# Side-chain changes in a minibinder against acylphosphatase

The target is acylphosphatase, with the sequence: MSVRRYTFTVHGYVQGVFFRKYTQNSANALSISGFVRNLPNGNVGGEAEGSPDKLEEFRQKLEQGSDMSTVQKVEWDEIEARKEDEGQGYMKAMSSERFSIARSHR

The starting binder has the sequence: SRRAWDRAVRRMKETSIIIDNEFEGDEKIGKQIEKIIKRAVKVMKANDPAGAEELRRIRRELEKVLRDNPQ

In silico complex, binder last:
């Protein structure tokens, strides 16, 4: 059983419509770890880690979007598995919650 | 008119994004915003140009939240 990791960026009308809560709920149901945040450009972005099959289901949830959202495009890019000491802030976020809603850019 | 409706929808979306970013993490104001946004989305989903005036009123409610809570 392998674990994969992806970055994602969701384009569309996805801020101000509870998309981050929808994403967190979807990730928790699929045992996906990672985070999601609002981006300054109006998009939503984050990282997702889990089994390949569950990650594909999670990607489909991002494509569908929350009931009030309109998803135009989902960028979905695999990244390397994290080393324990790399990206210490990222590792802390992952260790404190299974899938978190991260603070947007100030 | 359809032009007025399209403009009302665009402005509502712009305002909802601004206010979401301004009040990220504020649970009390965040819940107030969620209630207002739910009403706006319902009007937008009806996709009826006669709703343009109501949508503008809802947007003004959000603008009041911005004025009442300067950052």

All structures here are computed rather than measured, so every effect on binding drawn from them is a prediction.

(1) Asn21→Gln yields a binder predicted to grip the target about as firmly as the starting design. The change lengthens an amide side chain in the binder's first helix by one methylene group. Neither design settles into a reliable position on the target, so their contacts cannot be compared. The starting design remains the current lead.

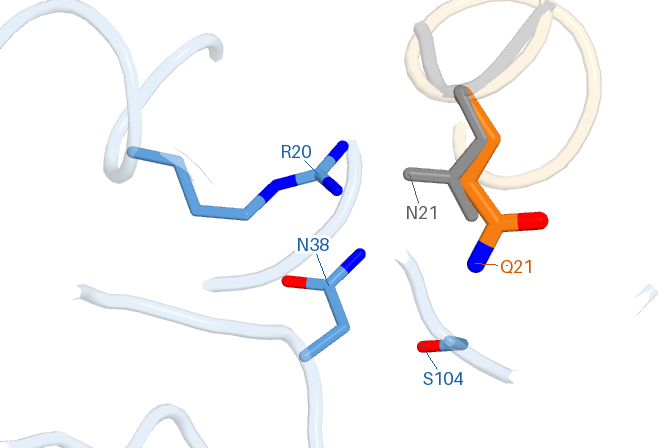
Asn21→Gln, with the old binder laid onto the new pose, the old side chain in gray, the new in orange, and target Arg20, Asn38 and Ser104 in blue. Throughout, dashed lines are the polar contacts of just the one model drawn; a bond that most other predictions lack is treated as absent in the text.

(2) Set against the current lead, the Lys45→Arg variant is predicted to bind tighter. The binder now takes a defined position, with Arg45 in its second helix hydrogen bonding to the backbone of target Ser69. Arginine keeps the positive charge, and its longer reach and broad guanidinium group probably suit this backbone better. The change is carried forward.

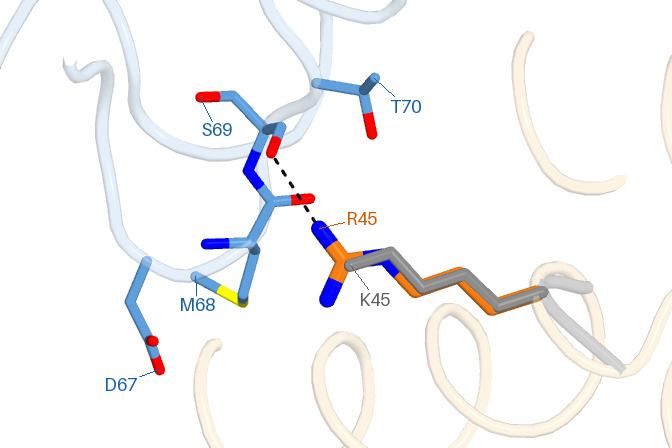
Lys45→Arg near target Asp67, Met68, Ser69 and Thr70, with the old binder laid onto the new pose.

(3) The variant combining Ile17→Arg and Glu24→Val performs worse in prediction than the current lead. In the lead, Ile17 of the first helix rests against target Gln15, and Glu24, in the loop between the helices, against target Ile101. The variant cannot be placed reliably, and the loss cannot be assigned to either change alone. The pair is set aside.

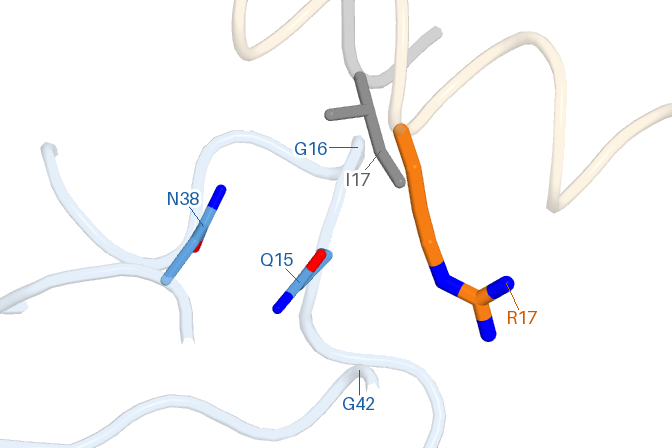
Ile17→Arg beside target Gln15, Gly16, Asn38 and Gly42.

(4) With Ile37→Tyr, the binder is expected to bind less strongly than the current lead. Ile37, in its second helix, makes hydrophobic contact with target Phe18 and Met68, whereas the tyrosine variant has no well-defined binding mode. A large ring with a polar tip may fit poorly against this patch, and isoleucine stays.

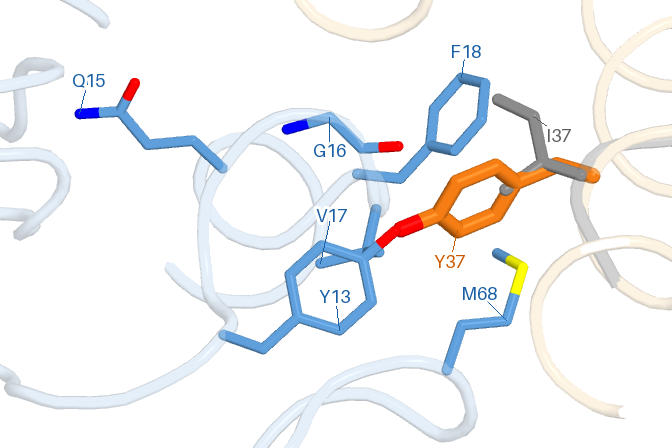
Ile37→Tyr laid onto the earlier pose, near target Val17, Phe18 and Met68.

(5) The Ile17→Gln variant shows reduced predicted binding. A flexible polar side chain replaces the branched hydrocarbon that lies against target Gln15, and the binder's placement becomes uncertain. Although two glutamines could hydrogen bond, this site seems to prefer the packing that isoleucine supplies. The current lead is unchanged.

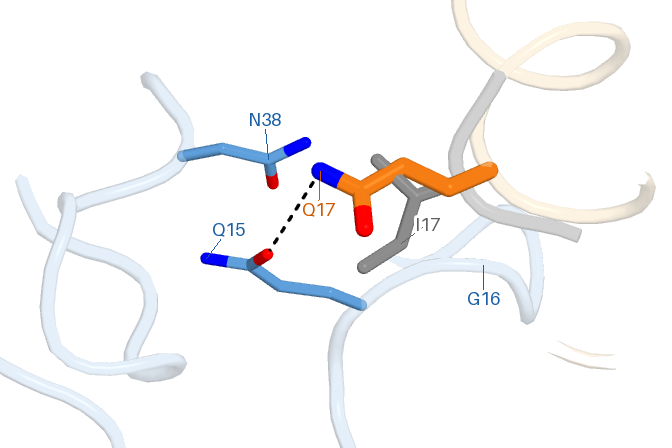
Ile17→Gln beside target Gln15, Gly16 and Asn38.

(6) Asn21→Phe yields a binder predicted to grip far less firmly than the current lead. In the lead, binder Asn21 hydrogen bonds to target Arg20. Phenylalanine cannot make that bond and adds considerable bulk, either of which may explain why the variant finds no dependable position. Asparagine is retained.

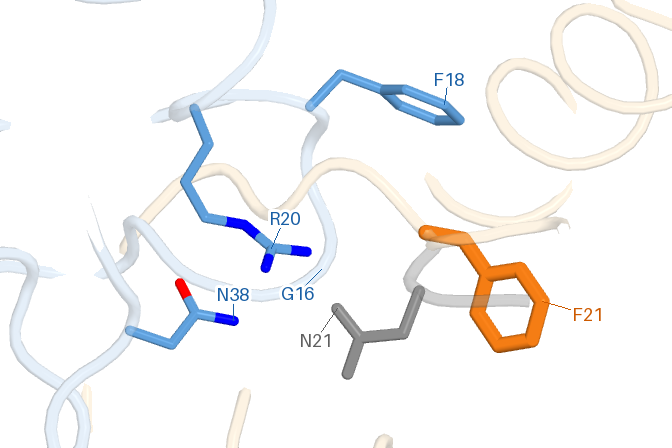
Asn21→Phe laid onto the earlier pose, near target Gly16, Phe18, Arg20 and Asn38.

(7) Compared with the current lead, the Ile17→Leu variant is predicted to bind more weakly and is not kept. The lead's contact with target Gln15 gives way to an uncertain arrangement of the two chains. Leucine matches isoleucine in size and is similarly hydrophobic, but branches one carbon farther out, which suggests that shape matters here.

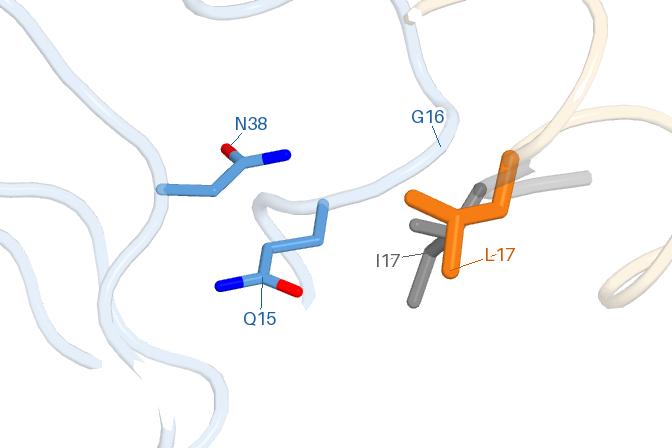
Ile17→Leu beside target Gln15, Gly16 and Asn38.

(8) Against the target, the Glu34→Gln variant performs far better in prediction than the current lead. This second-helix residue lies against target Phe18 and Met68 both before and after, but a neutral amide probably costs less to shield from water there than a carboxylate. Elsewhere, binder Asp20 gains hydrogen bonds to the backbone of target Gly16 and Val17. The variant becomes the current lead.

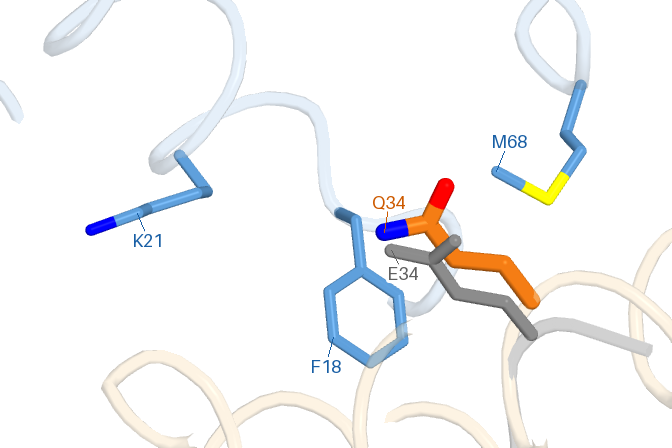
Glu34→Gln beside target Phe18, Lys21 and Met68.

(9) If the binder is changed by Ile19→Ala, it is expected to bind more strongly. Either side chain at this first-helix position only grazes target Phe18, so the direct contact does not explain the gain. Binder Ile17, however, now also meets target Gly16. Alanine favors helices, and it may steady this one or let it sit closer. The change is carried forward.

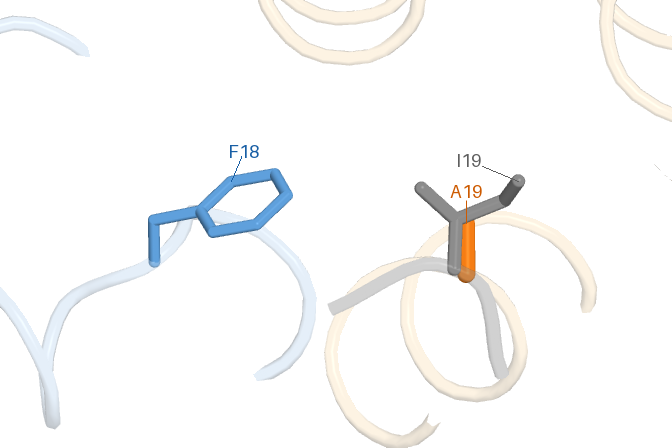
Ile19→Ala beside target Phe18.

(10) The Ile37→Arg variant shows greatly reduced predicted binding and is set aside. A long, charged side chain replaces the one seated against target Phe18 and Met68, and no reliable complex emerges. Together with the tyrosine result, this suggests that the position needs a compact, nonpolar residue.

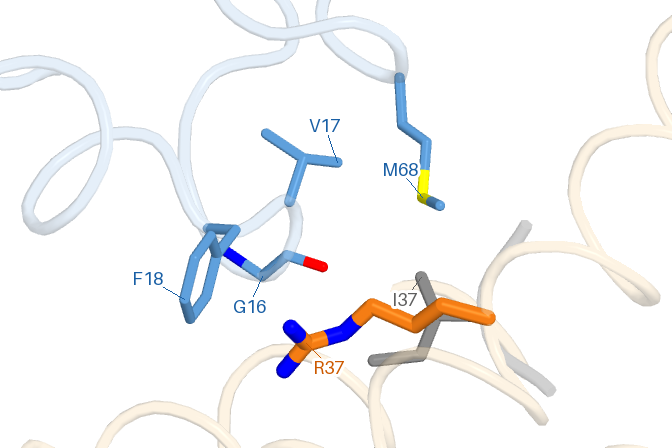
Ile37→Arg beside target Gly16, Val17, Phe18 and Met68.

(11) Glu24→Arg yields a binder predicted to hold the target less firmly than the current lead. The binder's loop glutamate brushes target Phe18 and Lys21, whereas arginine keeps no consistent contact, perhaps because the lysine repels it. A new contact between binder Val41 and target Tyr13 does not make up the difference, and the change is dropped.

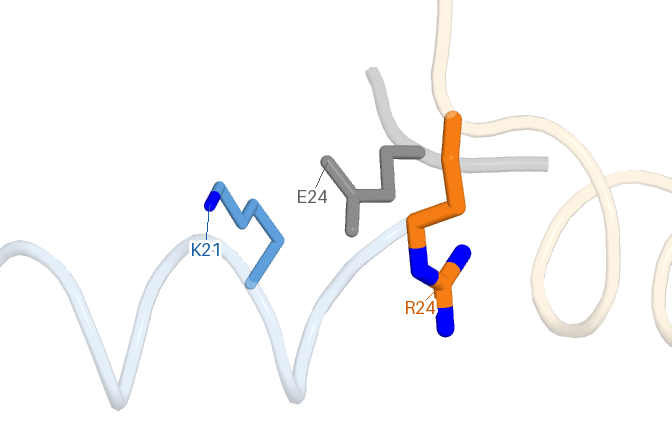
Glu24→Arg beside target Lys21.

(12) The variant with Asn21→Trp and Val41→Ile is predicted to bind far more weakly than the current lead. In the lead, Asn21 hydrogen bonds to target Arg20, and Val41 of the second helix touches target Met68; the variant has no clear placement. The earlier phenylalanine result casts suspicion on tryptophan, but the two changes are not separated here, and neither is kept.

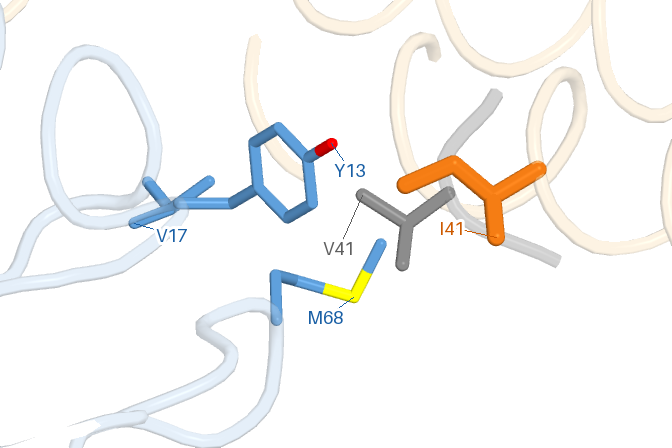
Val41→Ile beside target Tyr13, Val17 and Met68.

(13) The variant combining Glu24→Val and Ile33→Val performs better in prediction than the current lead. Binder Val24 lies against target Lys21, which glutamate only skimmed, plausibly using the lysine's hydrocarbon stem. In the second helix, Val33 preserves the contact with target Phe18, and Ile37 now also reaches target Val17. Neither change can be credited alone, although the result hints that Ile17→Arg was the liability in variant 3. Both are carried forward.

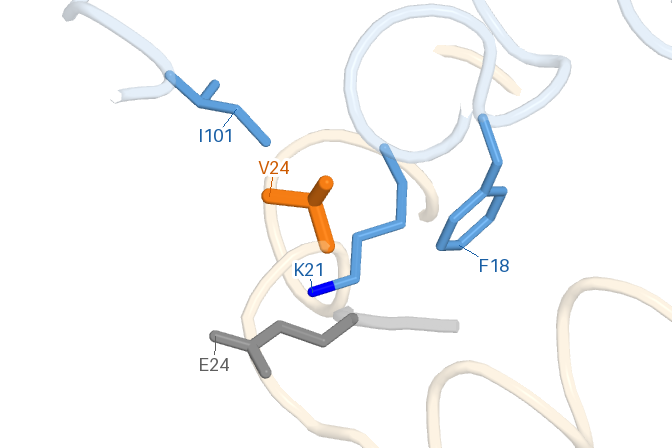
Glu24→Val beside target Phe18, Lys21 and Ile101.

(14) With Asp48→Asn, the binder is expected to bind about as strongly as the current lead. This binder loop position has no lasting contact with the target in either form, which may be why its charge matters little. Binder Val24 loses its contact with target Lys21 at no evident cost. The lead keeps Asp48.

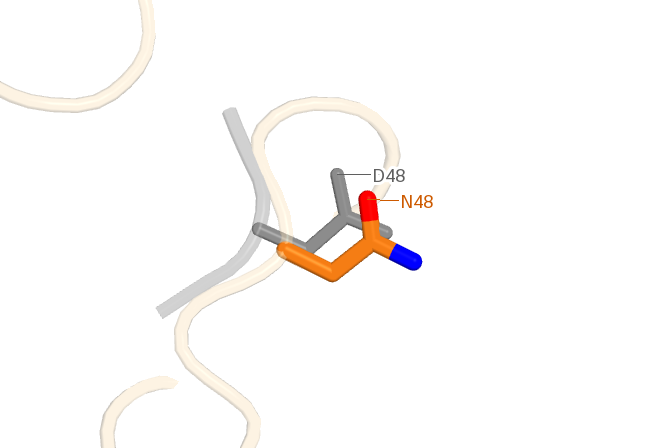
Asp48→Asn, with no target residue close enough to be drawn.

(15) The variant with Ser16→Asn and Ala19→Gly shows sharply reduced predicted binding. In the lead's first helix, Ser16 sits against target Gly16 and Ala19 lightly touches target Phe18, while the variant's position is unresolved. Asparagine may crowd the target loop, and glycine may loosen the helix, but their effects cannot be told apart. Both are dropped.

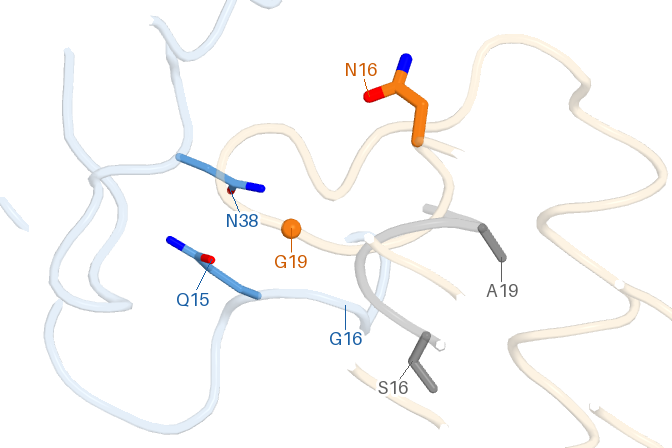
Ser16→Asn and Ala19→Gly laid onto the earlier pose, near target Gln15, Gly16 and Asn38.

(16) Ile17→Leu together with Asn21→Asp yields a binder predicted to grip far less firmly than the current lead. The lead's Ile17 contacts target Gln15 and Gly16, and its Asn21 bonds to target Arg20; the variant has no trustworthy placement. Leucine alone is unfavorable in variant 7, and aspartate evidently does not rescue it, despite the prospect of pairing with arginine. The lead stands.

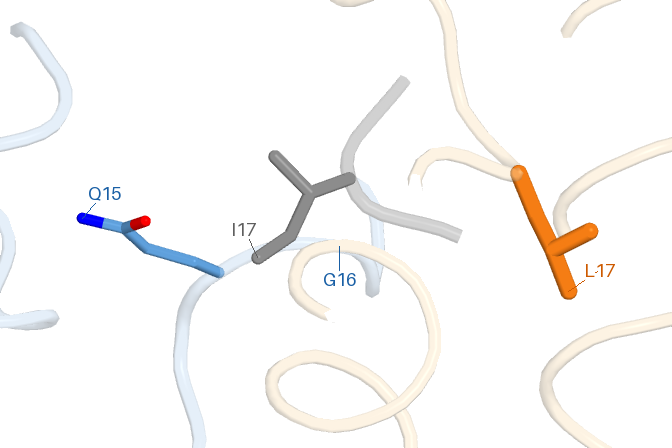
Ile17→Leu laid onto the earlier pose, near target Gln15 and Gly16.

(17) Set against the current lead, the Asp20→Gly variant is predicted to bind far more weakly. Asp20, in the binder's first helix, hydrogen bonds to the backbone of target Gly16, Val17 and Phe18, presses against that glycine and phenylalanine, and forms a salt bridge with target Arg20. Its replacement makes only glancing contact with target Phe18 and Arg20, and binder Ile37 loses touch with target Val17. The carboxylate appears to anchor the interface, and it is retained.

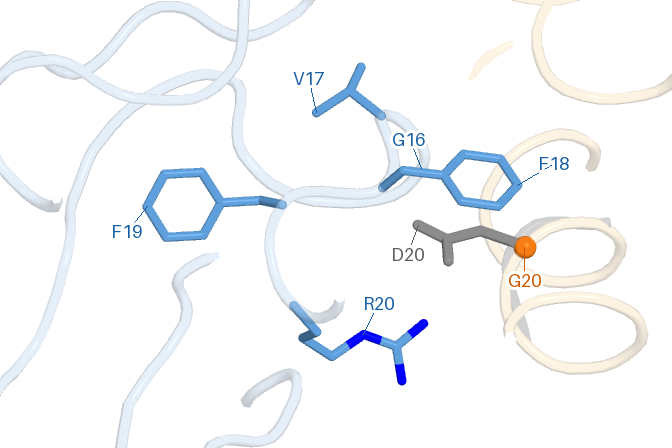
Asp20→Gly beside target Gly16, Val17, Phe18, Phe19 and Arg20.

The best design overall is variant 13, which carries Ile19→Ala, Glu24→Val, Ile33→Val, Glu34→Gln and Lys45→Arg. Its modelled interface is well defined, and it is predicted to bind far better than the starting design.

Its sequence is: SRRAWDRAVRRMKETSIIADNEFVGDEKIGKQVQKIIKRAVKVMRANDPAGAEELRRIRRELEKVLRDNPQ

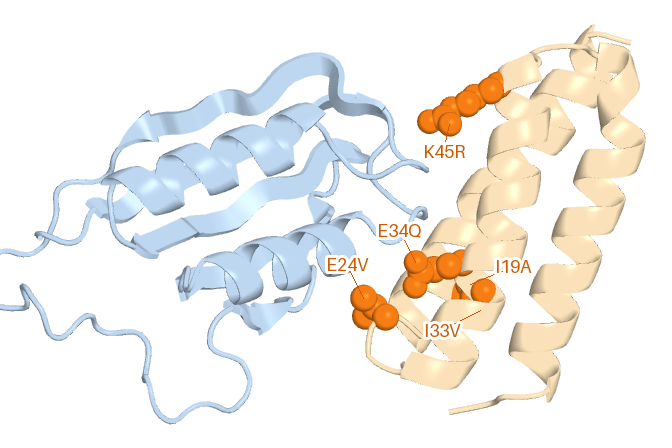
The whole final complex, with the target in pale blue, the binder in pale orange and the side chains that differ from the start as orange spheres.

The predictions favor a binder whose first helix fits closely along the target loop from Gln15 to Phe18. Binder Asp20 supplies a carboxylate for that loop's backbone and for target Arg20, supported by the small amide of binder Asn21. Binder position 17 favors isoleucine over even leucine, while small residues, serine at 16 and alanine at 19, appear to suit the close approach.

On the second helix, the predictions favor uncharged side chains against target Phe18 and Met68, notably glutamine at 34 and isoleucine at 37, flanked by valines at 33 and 41. Arginine is preferred to lysine at binder position 45, where it bonds to the backbone of target Asp67 and Ser69, and valine is accommodated at 24 beside target Lys21. Binder Lys38 pairs with target Asp67, and binder Lys13 and Met44 rest against target Tyr13, although no variant tests these residues.

The predictions disfavor removing the binder's carboxylate at 20, placing an aromatic ring at 21, or reshaping the side chain at 17. They also weigh against a positive charge at 24, a negative charge at 34, and a bulky polar or charged residue at 37.